# Minibinder side chains at an arginine-rich site on a YgjP-like protein

A surface crowded with arginines poses an awkward chemical problem. Its charged side chains are flexible and well solvated, so a binder must make up for the water it displaces while also fitting the small polar and nonpolar residues between them. The target here, a YgjP-like metallopeptidase domain-containing protein from Bifidobacteriaceae, presents such a surface, formed mostly by strands and loops.

Target sequence: MVEERLVVGPVEVFVTRRRGNRNMYLRVKPPRGRVEVSAPMRASKRSIADFVRSRAEWIHHQREVLLAQGVLLQREILLQGDINQQGNLFQQGESLLQGEGAFNQDRPRLIPVTVWDSRTREEAKTNLRPRVEGILATYRQTIGRQPEMITFRAMTSRWGSCTPATGRIRINLALAAVPDPLVEYVAVHELTHLYERGHGKNFRDRMDLYLPDWRSRRRELNQYSIY

Starting minibinder, 92 residues: GFEELEKDYGFNRESLDDFMFDIYAKFQDQYDEFEKEGNKKASKKLVKLMKKYEDYMDEVDELGLKANLKEVKKTLKAFYKAFEKIKKEAAQ

Predicted starting complex, target first:
Amino acid sequence: MVEERLVVGPVEVFVTRRRGNRNMYLRVKPPRGRVEVSAPMRASKRSIADFVRSRAEWIHHQREVLLAQGVLLQREILLQGDINQQGNLFQQGESLLQGEGAFNQDRPRLIPVTVWDSRTREEAKTNLRPRVEGILATYRQTIGRQPEMITFRAMTSRWGSCTPATGRIRINLALAAVPDPLVEYVAVHELTHLYERGHGKNFRDRMDLYLPDWRSRRRELNQYSIY
Amino acid sequence: GFEELEKDYGFNRESLDDFMFDIYAKFQDQYDEFEKEGNKKASKKLVKLMKKYEDYMDEVDELGLKANLKEVKKTLKAFYKAFEKIKKEAAQ
């Protein structure tokens, strides 16, 4: 697989084109905080540059996550420049996906940093446990049932999972990198599964009661991709 | 059975988590069937197996790249065999 190198302001971007991709995906890769984009075969360099430019603050935040986890050295951040400041410079005009027409419908997805060794797993658990426990406390009276156990683990294809028969809920470690309202949505969603296994009317009625704006939170969470 | 899952998904580091969840989905589906039938004896046996499987899934995740795929596969086969035994005994 051949990588293309692209420079967007102060940021080096490494682009991999994949035949099966219909979306662009951007990630900040350990250990150096490399900005990588996985793109459709026909994505223009301009559309890739616009995508990177429009995500300057998110890229900065992901590099801060790596720094906090001891993976990324402060020197590497400084050598790559302050992407927020440079990103603002490039975002003065509207970001348009021009020229390639075929990509008007593409929706870029953000993939949180996922470096899962013993240290990063423990850091993510330490971050998530109090956030989730606070949510459980907030909803204890409203939802009624409590899980037998909550565990935090890496999962490839899901943000969370609930097994009503065992009373166990699993929360994806990747949620450490997303805002509190989205963690709340996942937690309430899995708590609701203690009562409703499927996603039918009864499940939706409970979600409407527990978290009236859950649909907008779900839409926002869908902008993230699990590794 | 197990061999069909391996053929459909492959068994490697990239597919491991999804492979383990696919097995677990079969356990959960069977639990739902036992509950629908009112077969509480089979339900209780399966819940015990499911709890052990959940613990194992967490153990494999904690090991990460240190997990020995050959040993994981052997253990998953044993779980699947135990699952099939519960199904077979309940079908009498």

All structures and binding outcomes described here are computed predictions, not assay results.

The binder meets the target with helices 2 and 3. Each trial makes one or two mutations in the template, meaning the best design so far, and is compared with it. Mutations are carried forward only when predicted binding improves.

## Side chains facing the target's loops

Trial 1 makes Val47→Gln in helix 3, and predicted binding is greatly reduced. The valine only grazes target Ala165 and Thr166, yet the glutamine variant cannot be placed reliably on the target. A longer, polar side chain may be hard to accommodate so close to this loop.

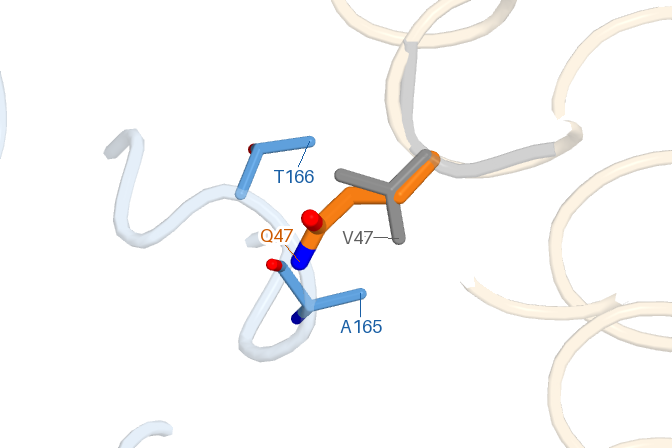
Val47→Gln beside target Ala165 and Thr166, with the old side chain in gray, the new one in orange and target residues in blue. Dashes in these pictures mark polar contacts in a single prediction; the description keeps to bonds found in a majority of the models.

Trial 2, Asp29→Trp in helix 2, leaves predicted binding essentially unchanged. The aspartate forms a salt bridge with target Arg197, whereas the tryptophan finds no lasting partner, and the binder shifts. The bridge seems dispensable, perhaps because binder Asp32 also pairs with that arginine.

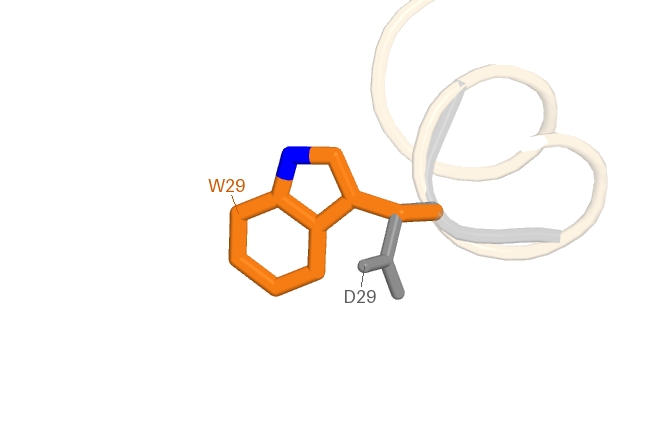
Asp29→Trp, with no target residue near enough to be drawn.

Trial 3 combines Phe21→Glu and Gln28→Leu in helix 2, and predicted binding is sharply reduced. In the template, Phe21 rests against target Met155 and Arg158, and Gln28 against target Thr163. The variant has no dependable binding mode. Replacing a nonpolar ring with a charge could be costly, as could losing the amide, but the effects cannot be separated here.

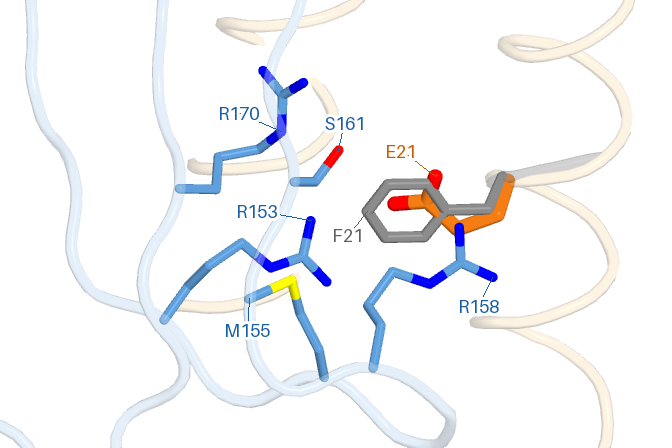
Phe21→Glu among target Arg153, Met155, Arg158, Ser161 and Arg170.

## Helix 1 and the neighboring contact helices

With Asp8→Lys in helix 1, trial 4 improves predicted binding, and the variant becomes the template. Neither residue holds a steady contact with the target, but elsewhere binder Asp58 gains a salt bridge to target Arg153. Reversing a charge on this acidic binder may influence how its helices settle, though the contacts establish no mechanism.

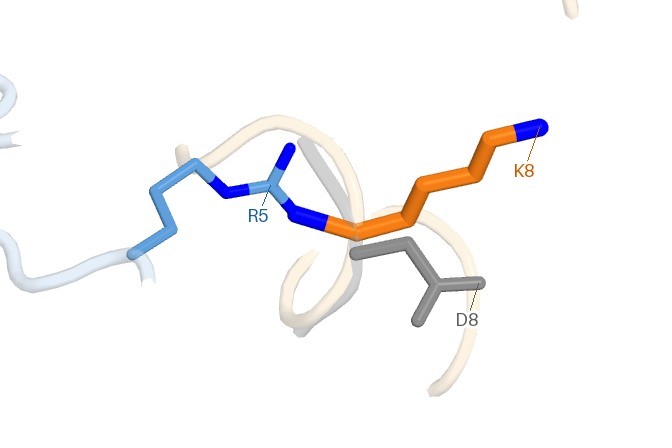
Asp8→Lys, shown with target Arg5.

Trial 5 introduces Gln28→Asp, which reduces predicted binding. The glutamine lies against target Thr163 and Arg197. The aspartate instead forms a salt bridge with Arg197, and the binder moves. Another charge pair with this arginine apparently does not repay the packing of the longer, neutral side chain.

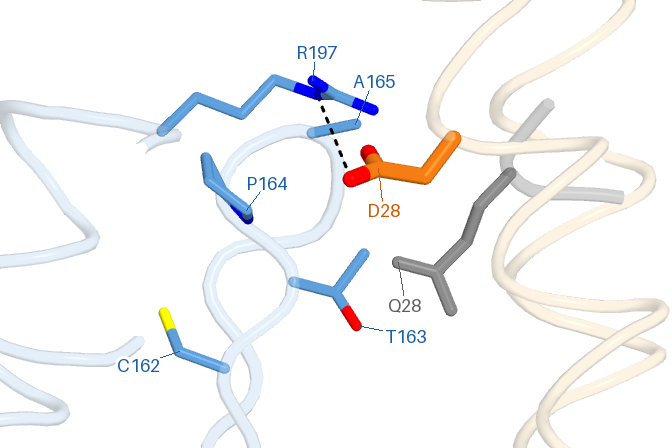
Gln28→Asp near target Cys162, Thr163, Pro164, Ala165 and Arg197.

In trial 6, Met50→Arg in helix 3 comes with Gly64→Ala in a loop, and predicted binding is greatly reduced. Met50 lightly contacts target Thr163, Ala165 and Thr166, while Gly64 just reaches target Arg121. No convincing complex emerges for the variant. Arginine may suit this positive surface poorly, or the loop may need glycine's flexibility; neither mutation is tested alone.

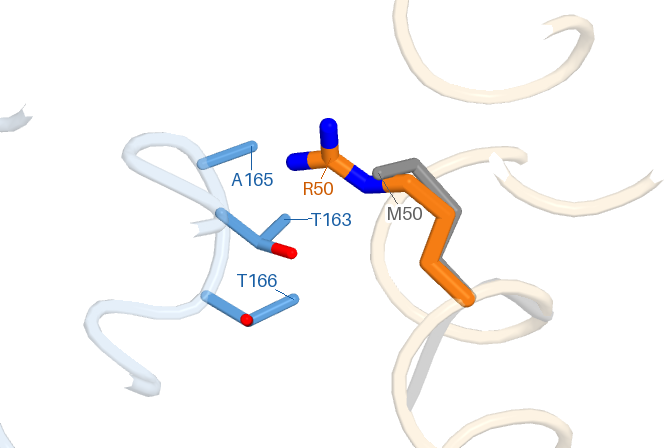
Met50→Arg beside target Thr163, Ala165 and Thr166.

Trial 7 pairs Asp18→Glu with Phe21→Tyr in helix 2, leaving predicted binding much reduced. Asp18 hydrogen-bonds to target Ser157 and pairs with Arg158, whereas the longer glutamate merely rests on Ser157. The tyrosine keeps the ring's packing against target Met155 and Arg158, but exchanges packing on Arg153 and Arg170 for hydrogen bonds to Ser161 and Arg170.

The binder also shifts. Its Met57 and Asp58 gain packing on target Arg153 and Thr151 respectively, while its Asp17 loses a salt bridge to Arg153. These conservative mutations seem to disturb a close fit, although the share of each is unknown.

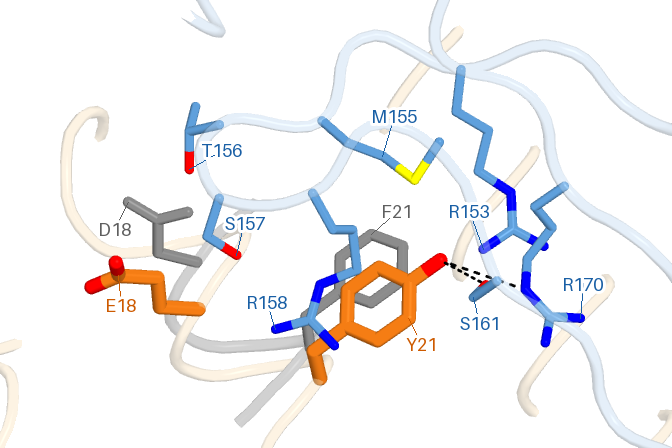
Phe21→Tyr and Asp18→Glu with target Arg153, Met155, Ser157, Arg158, Ser161 and Arg170.

Tyr31→Ile in helix 2, the mutation in trial 8, strongly reduces predicted binding. The tyrosine lies against target Ala165, and with isoleucine the binder's placement becomes uncertain. A shorter, branched side chain probably cannot cover the alanine as a broad ring does.

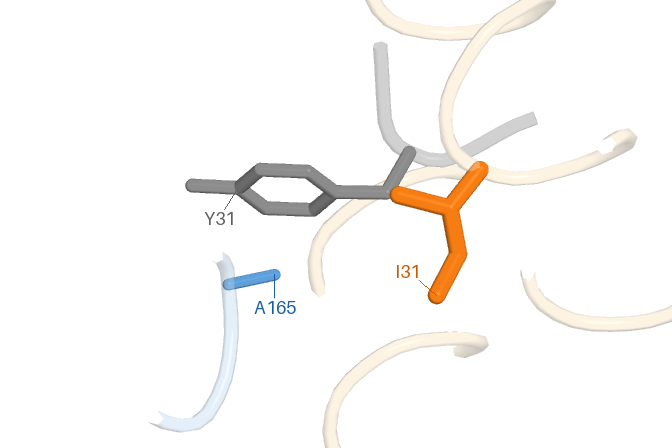
Tyr31→Ile next to target Ala165.

## The loop after helix 1

Trial 9 makes Phe11→Val, and predicted binding is improved, so Val11 joins Lys8 in the template. Neither side chain at this loop position engages the target consistently. The only contact change is the loss of a hydrogen bond from binder Tyr24 to target Thr163, which does not explain the gain.

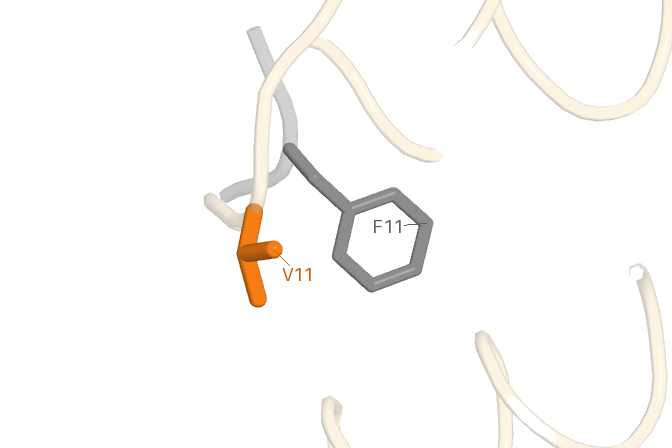
Phe11→Val, with no target residue close enough to show.

## Side chains facing the target's strands

In trial 10, Asp58→His in helix 3 greatly reduces predicted binding. The salt bridge to target Arg153 gives way to glancing contacts with Thr151, Phe152 and Arg153. Binder Gln28 loses its packing on target Thr163, while binder Phe21, Tyr24 and Lys51 gain contacts with target Ser161, Thr163 and Arg168 respectively. These apparently cannot compensate for replacing a well-placed carboxylate with a mostly neutral ring.

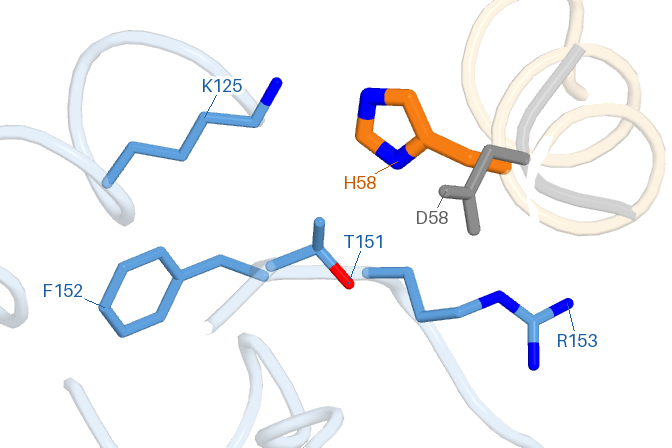
Asp58→His near target Lys125, Thr151, Phe152 and Arg153.

Trial 11 brings together Tyr31→Val and Asp58→Tyr, and predicted binding is heavily reduced. The variant lacks both the ring on target Ala165 and the acid paired with target Arg153, and it has no reliable docked position. This agrees with trials 8 and 10, without showing which mutation costs more.

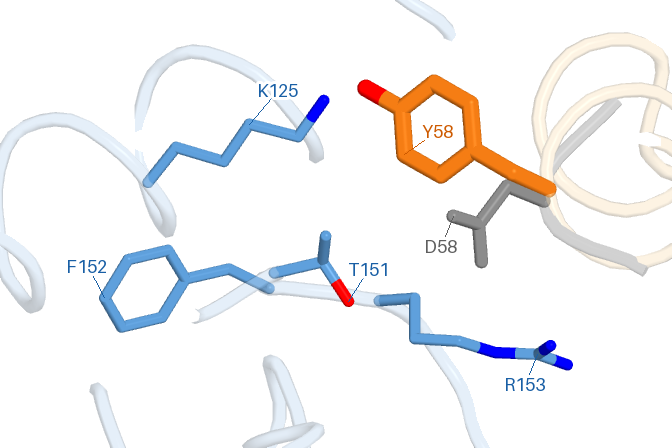
Asp58→Tyr near target Lys125, Thr151, Phe152 and Arg153.

Trial 12 tests Phe21→Ser alone, and predicted binding is greatly reduced. The ring sits against target Arg153, Met155 and Arg158, whereas serine keeps no steady contact. Binder Asp17 and Asp18 gain hydrogen bonds to target Thr156, but the contacts of binder Asp18, Gln28 and Demand on Asp29 with target Ser157, Thr163 and Arg197, respectively, are lost. Changes this widespread suggest that the ring helps seat all of helix 2.

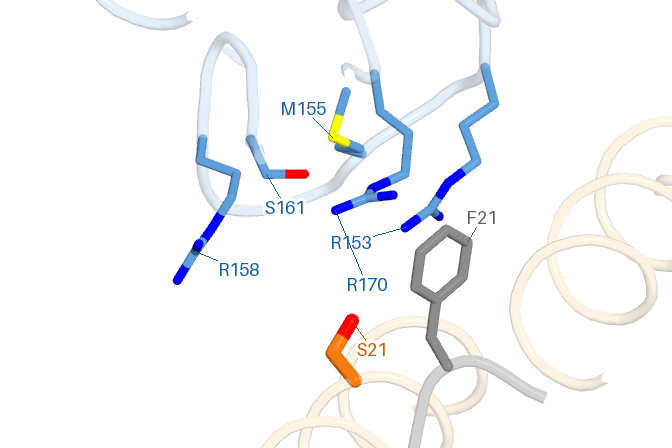
Phe21→Ser among target Arg153, Met155, Arg158, Ser161 and Arg170.

After Glu54→Gln in helix 3, trial 13 shows sharply reduced predicted binding. The glutamate hydrogen-bonds to target Thr166 and forms salt bridges with Arg168 and Arg170, while the variant yields no trustworthy complex. Glutamine has nearly the same shape and can still hydrogen-bond, so the missing negative charge is the likely cause.

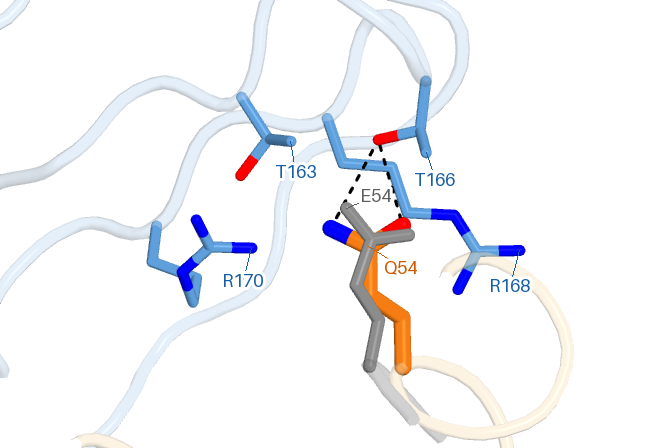
Glu54→Gln with target Thr163, Thr166, Arg168 and Arg170.

## Along helix 2

Trial 14 combines Asp22→Gly and Tyr24→Leu, and predicted binding is greatly improved. Both enter the template. Position 22 has no persistent target contact before or after. Tyr24 presses against target Thr163, whereas leucine only brushes Thr163 and Arg170.

Nearby, binder Phe21 gains packing on target Ser161. Binder Gln28 leaves Thr163 to lie against target Pro164 and hydrogen-bond to the backbone of Ala165. A smaller residue at position 24 may let its neighbors settle more closely, but neither mutation can be credited individually.

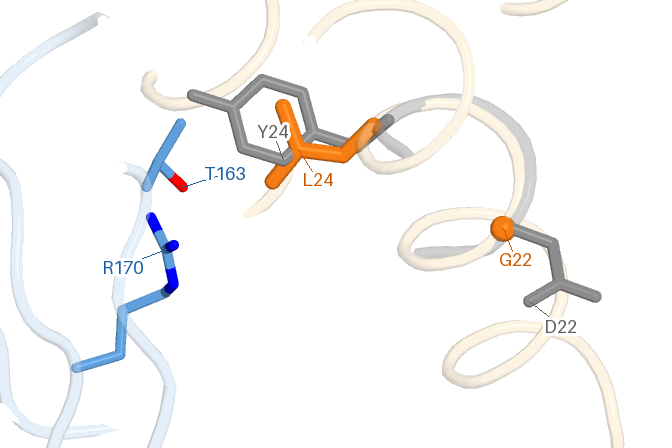
Tyr24→Leu and Asp22→Gly, shown with target Thr163 and Arg170.

Trial 15 makes Asp29→Met, with predicted binding about unchanged. The salt bridge to target Arg197 disappears, and methionine forms no stable contact in its place. As in trial 2, this charge pair seems to add little. The template keeps Asp29.

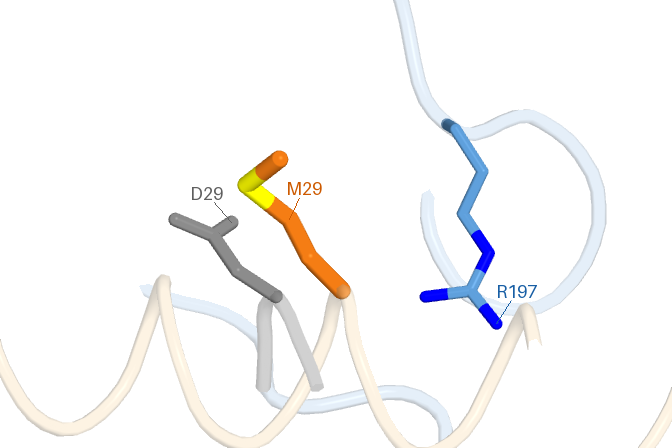
Asp29→Met beside target Arg197.

Asp18→Asn in trial 16 leaves predicted binding effectively unchanged, and Asp18 stays. Asparagine preserves the hydrogen bond to target Ser157 and replaces the salt bridge to Arg158 with a hydrogen bond. In contrast to binder position 54, a neutral group of matching size appears sufficient here.

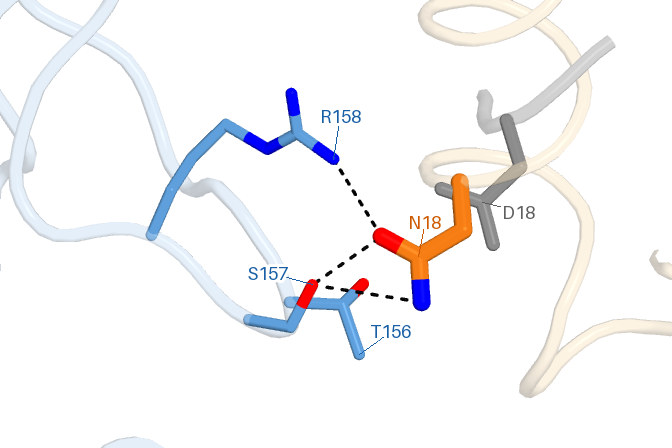
Asp18→Asn near target Thr156, Ser157 and Arg158.

In trial 17, Phe21→Trp reduces predicted binding. Tryptophan retains the packing against target Met155, Arg158, Ser161 and Arg170, but not Arg153. That arginine also loses its backbone hydrogen bond with binder Met57 and its salt bridge with binder Asp58. Binder Asp18 no longer pairs with target Arg158, though Asp17 gains a hydrogen bond to target Thr156. The larger ring seems to occupy the site at its neighbors' expense.

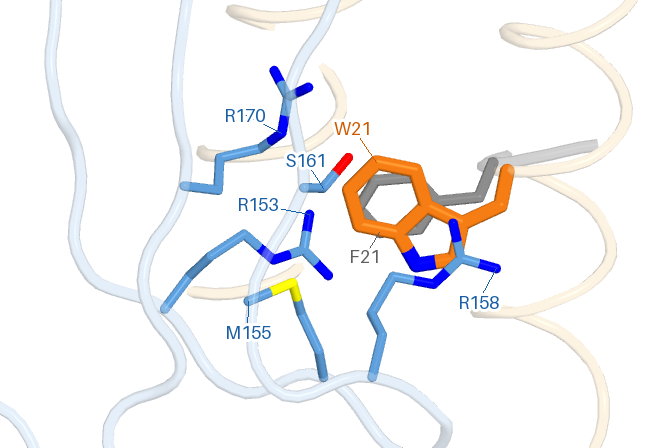
Phe21→Trp among target Arg153, Met155, Arg158, Ser161 and Arg170.

## The whole interface

The best design is the template from trial 14, carrying Asp8→Lys, Phe11→Val, Asp22→Gly and Tyr24→Leu. Its predicted binding is greatly improved over the start, and its interface is modelled with confidence.

Final sequence: GFEELEKKYGVNRESLDDFMFGILAKFQDQYDEFEKEGNKKASKKLVKLMKKYEDYMDEVDELGLKANLKEVKKTLKAFYKAFEKIKKEAAQ

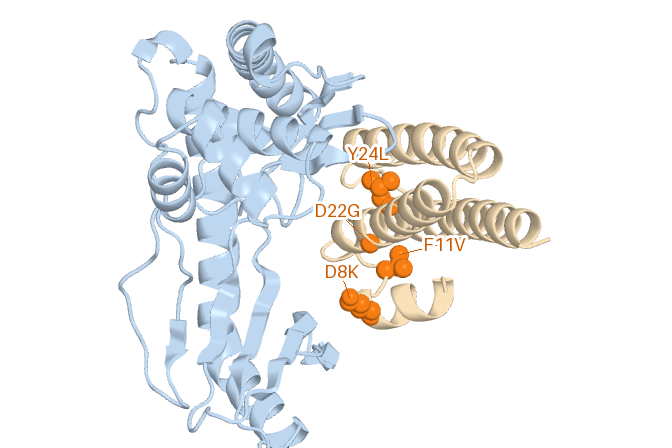
The final complex, with the target in pale blue, the binder in pale orange and side chains that differ from the start as orange spheres.

The predictions favor aromatic packing from helix 2 and precisely placed acids on helix 3. Phenylalanine is the best residue tried at binder position 21, where it fits among target Met155, Ser161 and the surrounding arginines. Binder Tyr31 covers target Ala165, accompanied by Gln28, Val47 and Met50. Carboxylates are favored at position 54, facing target Arg168 and Arg170, and at position 58, facing Arg153. Binder Asp17, Asp32, Asp55, Asp61 and Glu62 also form modelled salt bridges, but their importance is untested.

Not every charge pair appears necessary, since position 29 tolerates methionine or tryptophan and position 18 accepts asparagine. The predicted gains come from positions that end up with little or no target contact: Lys8, Val11, and Gly22 together with Leu24. The predictions argue against shrinking or enlarging the ring at 21, shortening Gln28 to an acid, replacing Tyr31 with a branched aliphatic residue, putting a longer polar side chain at 47, or removing the negative charge at 54 or 58.